# Reading an antibody interface with a Brachyspira TPR protein

Our target is a TPR domain-containing protein from Brachyspira: MTEELRTRIEKLIEEKHFEEAIKLCDEAIEKYDKDEDAYFLKANCYFELEDYNAAIENLNKVIELNPNSEKAYFNRAISKAKSEMYEEAIKDYDKAIELNSNDEVYYINRGVSKSNLERYVSNTSNRPSHNSE

Our starting antibody Fv, numbered sequentially along each chain, is: VH: EVQLVESGGGLVQPGGSLRLSCAASGFTYDFDVFHWVRQAPGKGLEWVASIIPEDDLTSYADSVKGRFTISADTSKNTAYLQMNSLRAEDTAVYYCARRNVRLDYFTTRDLAYWGQGTLVTVSS VL: DIQMTQSPSSLSASVGDRVTITCRASQSIDNYLAWYQQKPGKAPKLLIYSASKLQSGVPSRFSGSRSGTDFTLTISSLQPEDFATYYCQQLANFIRTFGQGTKVEIK

Modelled complex:
């Protein structure tokens, strides 16, 4: 996408106009369906709207286009953690850390998911696994 | 409610050692990052060291590398700063700090919580 | 290492004045910047996190903004209790660098 369009989308996100930002992301994707930034910004909007499944699907596309995007793995991990997919979230945090080991936020949020998984498993012997990666 | 309490400061001669403690209470998670920040008399803030306790992942300012060791005991929610080979320029108030935990995300970065500090004086 | 250049080192202002303090990062730090207020003999107090977000309990006269690697703390109408030293801090990596500080004196 153009830098002008990217700036417009980022401003809408800052102003919390998420649905409008998504429409602009969709326009960018219509013109170029391999626009990594458009999928990434769209995923951020869905996350803020608490549509974690839609966030995950768009981040899947970001990772398909750029398997070395540590921020995409991190954001997908958070979206999975919000969906209580703790084991899958930990795997994505691990990948983010492998790609960038210098970000404390990745370690701390992995710790939260590890803690929640331990508590969740202790309270339920057979939690359904989410295989939506 | 949330509290950070430093202890272990005092007067020490150059080349001496001190061990600082930072006891934390009232935090949701015991494994969050601990930070040590110091301030020499009349000077600005200087970050010293940080630890992510669960991963035992540490980082140090160049000015203290090889002399200071940060550690943590998550069962006591306490961080430590072992200070060896102390120099006059290490004279400072030493603060312990931790970030604010906001909702379900630990995506923000800050030092929202500070102790009141403990004075270390290195003088002959 | 990421260097933070804070300016001015000191300023004098009257109650009611608009006060602006700046920090420049030596490289991109995204929005991972915090502003602190420190009064003599006290621990620092967080004012702004993520460059522009107001910490709970901080008066709305404080605001933060970002333009690239330039960051600004603004006090829209200076009050007597705002006499303090202000610090920025980058938190984009494990080495957390503070600015040199800005002392704000009330005339």

Every structure and outcome here is a computed prediction, and none has been tested by experiment.

## Around target Y107 and along CDR-H3

With VH I52->K, VH L57->F and VL F94->L, binding is expected to decrease relative to the start, our first working design. All three original side chains rest against target Y107, and VH I52 and VL F94 also meet target E104. The variant cannot be placed reliably on the target. Disturbing this cluster may be the cause, but we cannot single out one mutation.

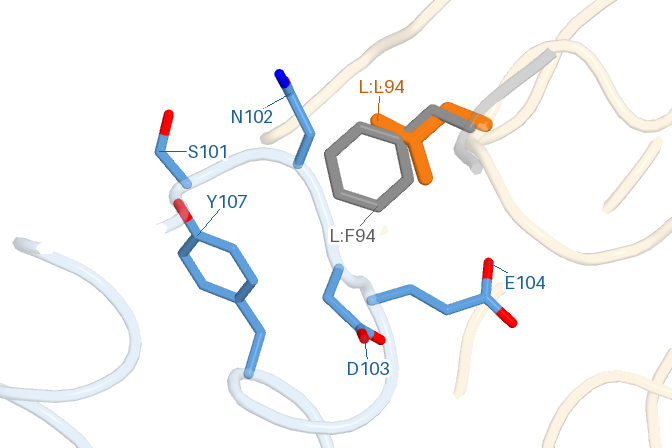
VL F94->L is laid onto the earlier pose near target S101 to E104 and Y107, with the old side chain gray, the new one orange and the target blue. The close-ups each come from a single predicted structure, whose polar contacts are dashed; a bond that most other predictions lack is treated as absent in the text.

Here's the takeaway for VH Y105->T: predicted binding holds steady. In CDR-H3, the tyrosine leans on target K82, while threonine just grazes target E48. That K82 contact seems dispensable, but with nothing gained, we keep tyrosine.

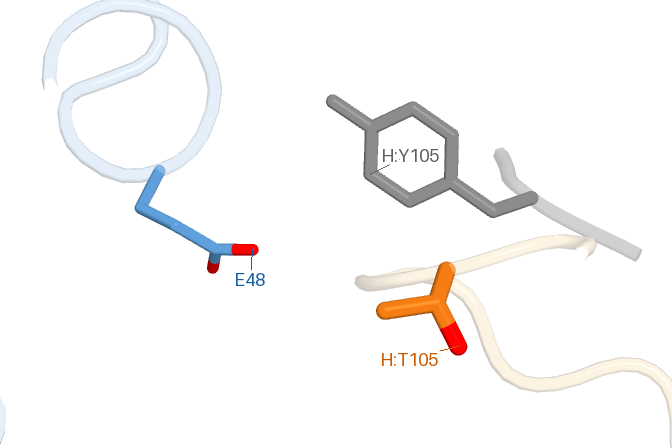
VH Y105->T appears near target E48, with the old binder laid onto the new pose.

The predicted outcome of VH D55->M with VL F94->S is a loss of binding. VH D55, in CDR-H2, touches target Y107 and forms a salt bridge with target R110. VL F94, in CDR-L3, covers target N102 to E104 and Y107. Losing either the charge or the bulk could matter, though the new contacts are uncertain.

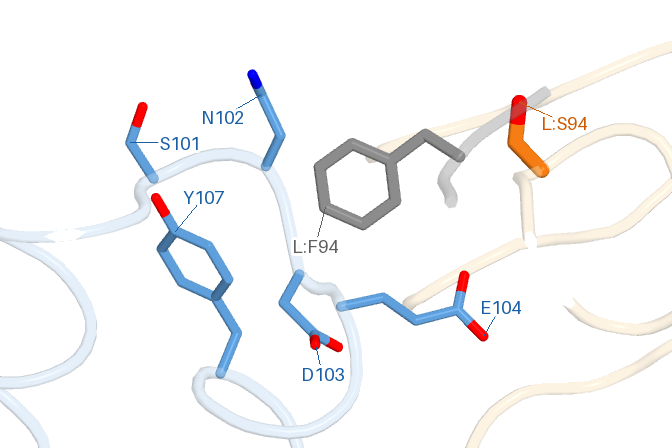
VL F94->S is shown beside target S101 to E104 and Y107.

If the binder acquires VH Y29->F, VH E54->L and VH D55->T, the complex is predicted to be less stable. VH Y29 lies against target V112, and VH E54 brushes target G111 and K114. We get no trustworthy arrangement, but again the acidic partner of target R110 is gone, which may contribute.

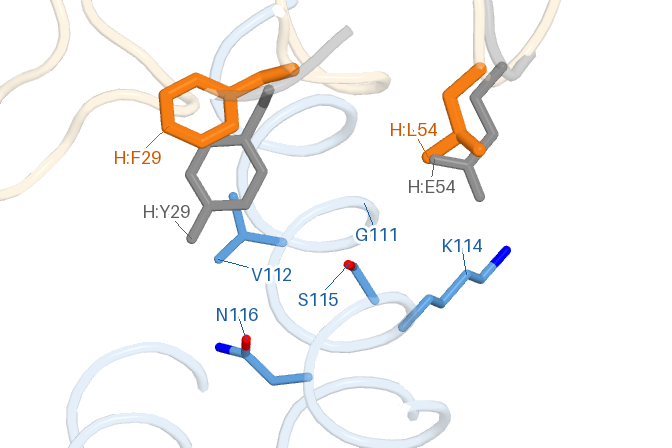
VH Y29->F and VH E54->L are laid onto the earlier pose near target G111, V112 and K114 to N116.

The VH D55->F variant is one to drop, with weaker predicted binding. Here the position changes alone. Although the ring's placement is uncertain, it cannot form a salt bridge with target R110, so I infer that this site prefers a small acidic side chain.

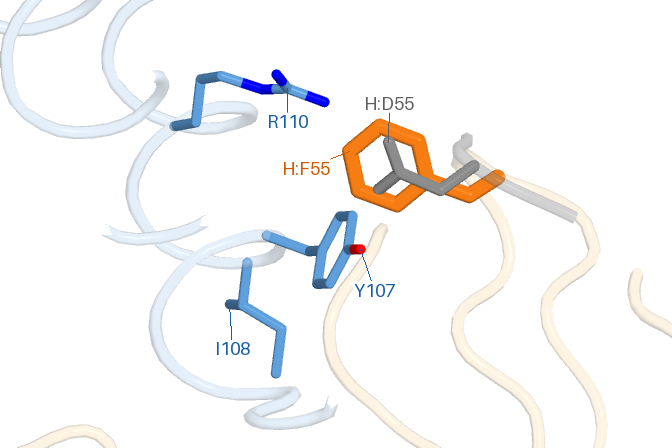
VH D55->F is shown with target Y107, I108 and R110.

Give the binder VH T107->I, VH R109->L and VL N93->S, and it is predicted to bind less readily. VH T107 contacts target F74, VH R109 pairs with target D103 and rests on target V105, and VL N93 skims target N102. No dependable pose emerges. One possible cost is that leucine offers target D103 no polar partner.

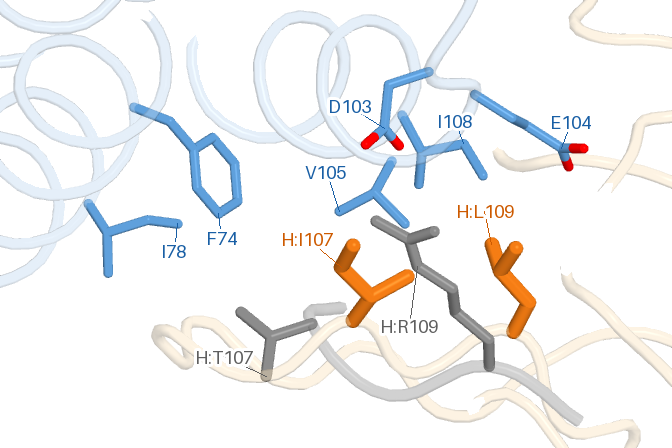
VH R109->L and VH T107->I appear among target F74, I78, D103 to V105 and I108.

Once we introduce VH Y29->Q and VL F94->Y, binding is expected to fall below that of the working design. We remove a ring beside target V112 and add a hydroxyl to the ring beside target N102 to E104. Either might disturb the fit, but the modelled complex is too uncertain to tell us.

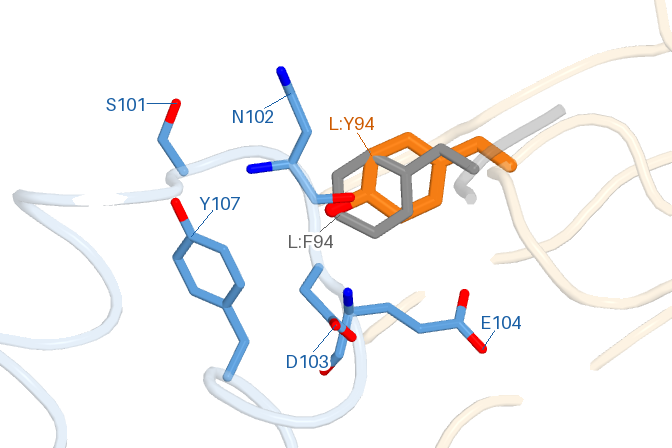
VL F94->Y is drawn next to target S101 to E104 and Y107.

The takeaway for VH L57->I is that predicted binding stays about the same. Isoleucine sits against target Y107 as leucine does, suggesting that either aliphatic shape serves. Our working design is still the starting antibody.

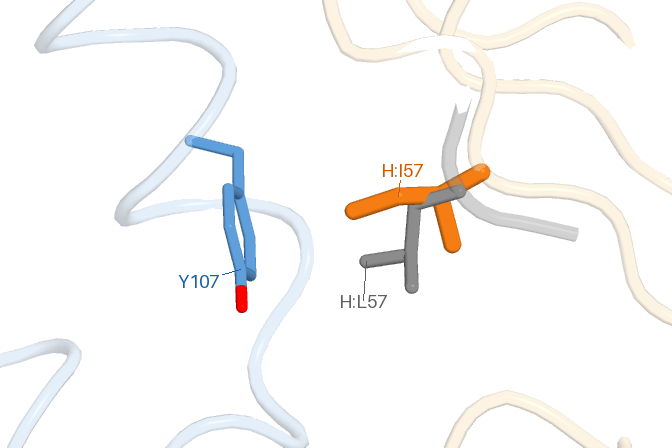
VH L57->I is shown beside target Y107.

## The rim near target K114 and K71

The outcome of VH E54->D with VH R102->V is a predicted gain in binding, and both enter the working design. The shorter acid gives up a faint contact with target G111 and K114. The valine lightly touches target N109, where arginine had no lasting partner. The pose also shifts, bringing VH T107 against target V105. That repositioning may matter more than either side chain's own contacts, which explain little.

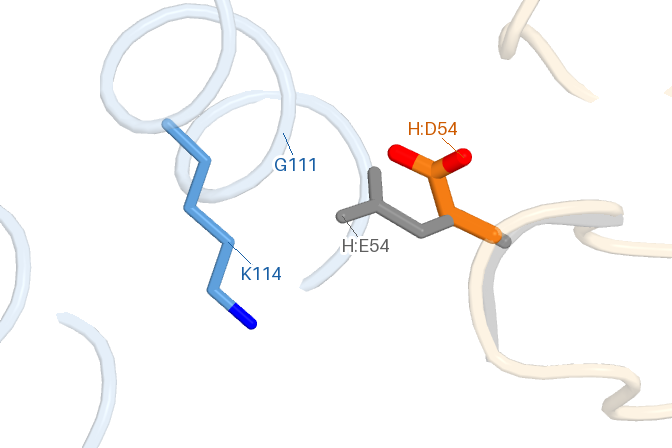
VH E54->D appears with target G111 and K114.

Assuming the binder acquires VL Y32->L and VL A92->M, the modelled complex is about as stable as before. Their glancing contacts, with target K71 and N102 respectively, disappear, as does a salt bridge from VL D30 to target K71. This edge apparently contributes little. Neither mutation is kept.

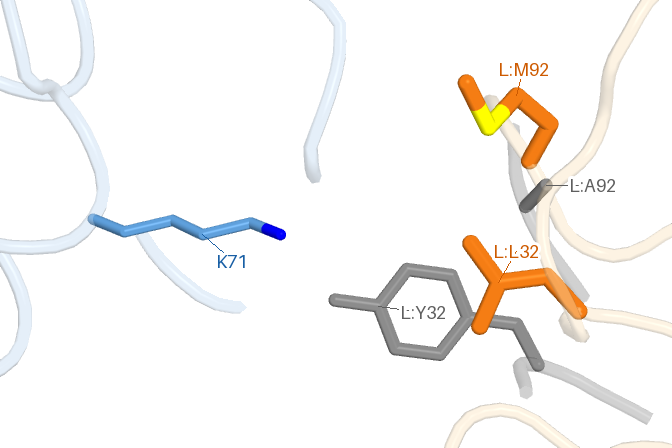
VL Y32->L and VL A92->M are shown with target K71.

The variant with VL D30->E and VL F94->M brings no real gain or loss in predicted binding. Glutamate preserves the salt bridge to target K71. Methionine still meets target N102 and E104, but lacks the ring's contacts with target D103 and Y107. A flexible hydrophobic chain seems adequate here, and the working design stays as it is.

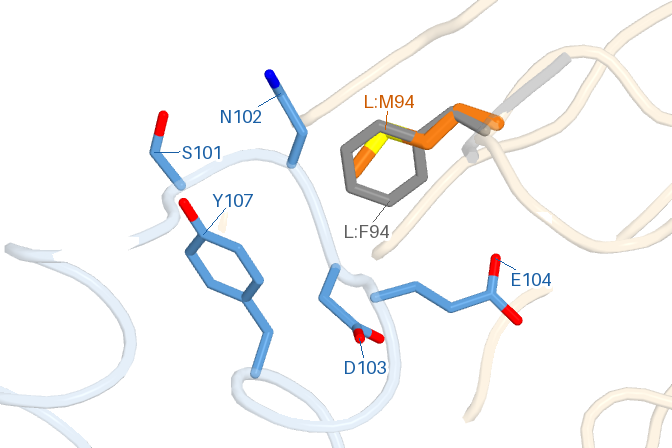
VL F94->M is drawn beside target S101 to E104 and Y107.

## Around target E104

With VH I52->W and VL Y32->L, the binder is predicted to bind far less readily, so we keep neither. VH I52 nestles against target E104 and Y107, whereas VL Y32 only brushes target K71. The variant has no reliable placement. Since the same VL mutation was tolerated in another pairing, I suspect tryptophan is too bulky for this spot.

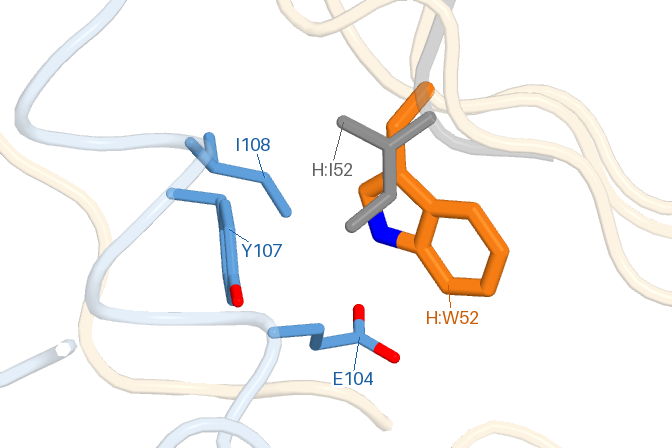
VH I52->W appears among target E104, Y107 and I108.

When we consider VH R109->N with VL F94->L, binding is expected to stay level with the working design. Asparagine trades the salt bridge to target D103 for a hydrogen bond and contacts target E104 and V105. Leucine lies against target N102 and E104, with a hydrogen bond between its backbone and that of N102. So a neutral polar partner may suffice for target D103. We carry neither forward.

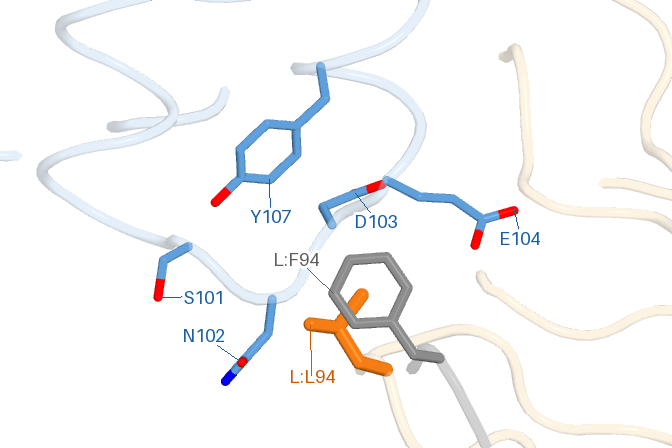
VL F94->L is shown next to target S101 to E104 and Y107.

Here's the takeaway for VH V33->S: predicted binding improves, and serine joins the working design. In CDR-H1, valine only skims target E104 and I108. Serine sits against E104 and hydrogen bonds to it, and VH H35 gains a hydrogen bond to the same residue. Satisfying that carboxylate plausibly outweighs the repulsion from VH D32, which now lies close to it.

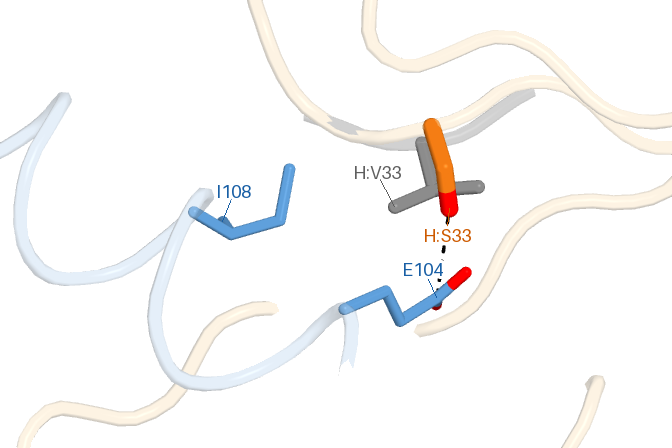
VH V33->S is drawn with target E104 and I108.

## CDR-L3 and the VH loops facing target V112

The predicted outcome of VH L103->V with VL F94->M is a gain in binding, and we keep both. Valine gives up leucine's contacts with target N109 and V112. Methionine retains the ring's current contacts with target N102, E104 and Y107, adding target D103 and a backbone hydrogen bond to N102.

As the pose shifts, VH Y105 meets target K82 and VH V101 leaves target I108. Target E104 loses its salt bridge with VH R99, but also its like-charged neighbour, VH D32. Methionine made no clear difference in its earlier pairing, so we cannot assign the credit to it alone.

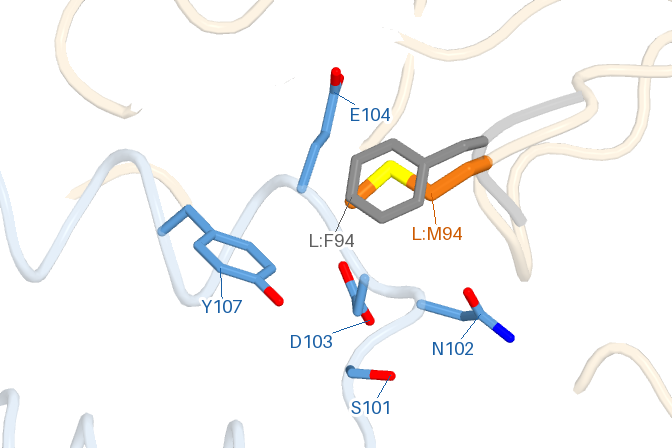
VL F94->M appears alongside target S101 to E104 and Y107.

If the binder acquires VH F31->A, VH V101->G and VH F106->E, the complex is predicted to be more stable, and all three are kept. VH F31 had covered target G111, V112 and S115. VH F106 had contacted target N109 and V112, with a backbone hydrogen bond to N109. Neither replacement holds a steady contact, nor does VH position 101 before or after.

The pose moves again: VH Y105 leaves target K82, while VH Y29 settles against target I108 and G111 and hydrogen bonds to the G111 backbone. Perhaps removing bulk lets that tyrosine move in, though the mutations are not tested separately.

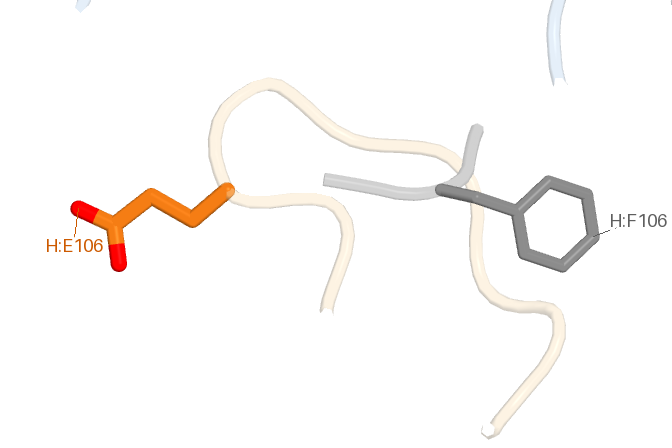
VH F106->E is shown with the old binder laid onto the new pose and no target residue near enough to draw.

## The whole interface

This working design is our best overall, with far better predicted binding than the start: VH: EVQLVESGGGLVQPGGSLRLSCAASGFTYDADSFHWVRQAPGKGLEWVASIIPDDDLTSYADSVKGRFTISADTSKNTAYLQMNSLRAEDTAVYYCARRNGVVDYETTRDLAYWGQGTLVTVSS VL: DIQMTQSPSSLSASVGDRVTITCRASQSIDNYLAWYQQKPGKAPKLLIYSASKLQSGVPSRFSGSRSGTDFTLTISSLQPEDFATYYCQQLANMIRTFGQGTKVEIK

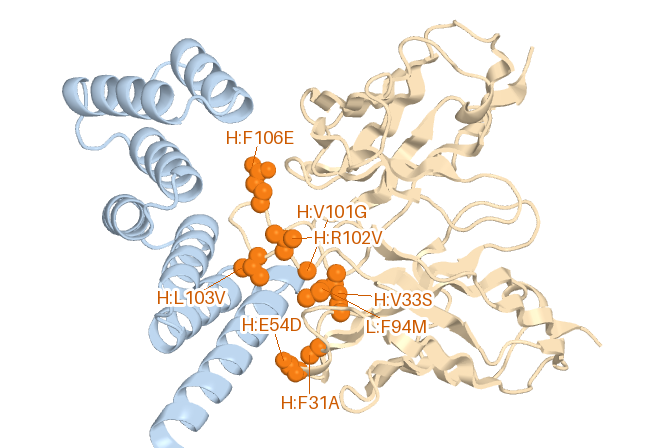
The final complex shows the target in pale blue and the binder in pale orange, with side chains that differ from the start as orange spheres.

So what does this target want? Around target E104, the predictions favor hydrogen bonds from VH S33 and VH H35, alongside a salt bridge from VL R96. The serine is our only gain traced to a single mutation. Target D103 takes a polar partner at VH position 109, and target R110 an acid at VH position 55.

Around target Y107, they favor moderately sized hydrophobic side chains: VH I52, leucine or isoleucine at VH position 57, and VL M94. VH Y29 supplies a ring against target I108, G111 and V112, along with hydrogen bonds to the target backbone.

In the confidently modelled final complex, CDR-H3 extends the interface. VH V103 now meets target I78, N109 and V112. VH Y105 lies among target N44, F47, N75 and I78 and hydrogen bonds to target S79, while VH T107 touches target F74 and V105 and hydrogen bonds to target N109. No variant tests these residues in that final pose.

The predictions argue against removing the acid at VH position 55. More tentatively, because the mutations come in groups, they disfavor bulk or charge at VH position 52, replacing VH Y29, serine or tyrosine at VL position 94, and making VH positions 107 and 109 purely hydrophobic.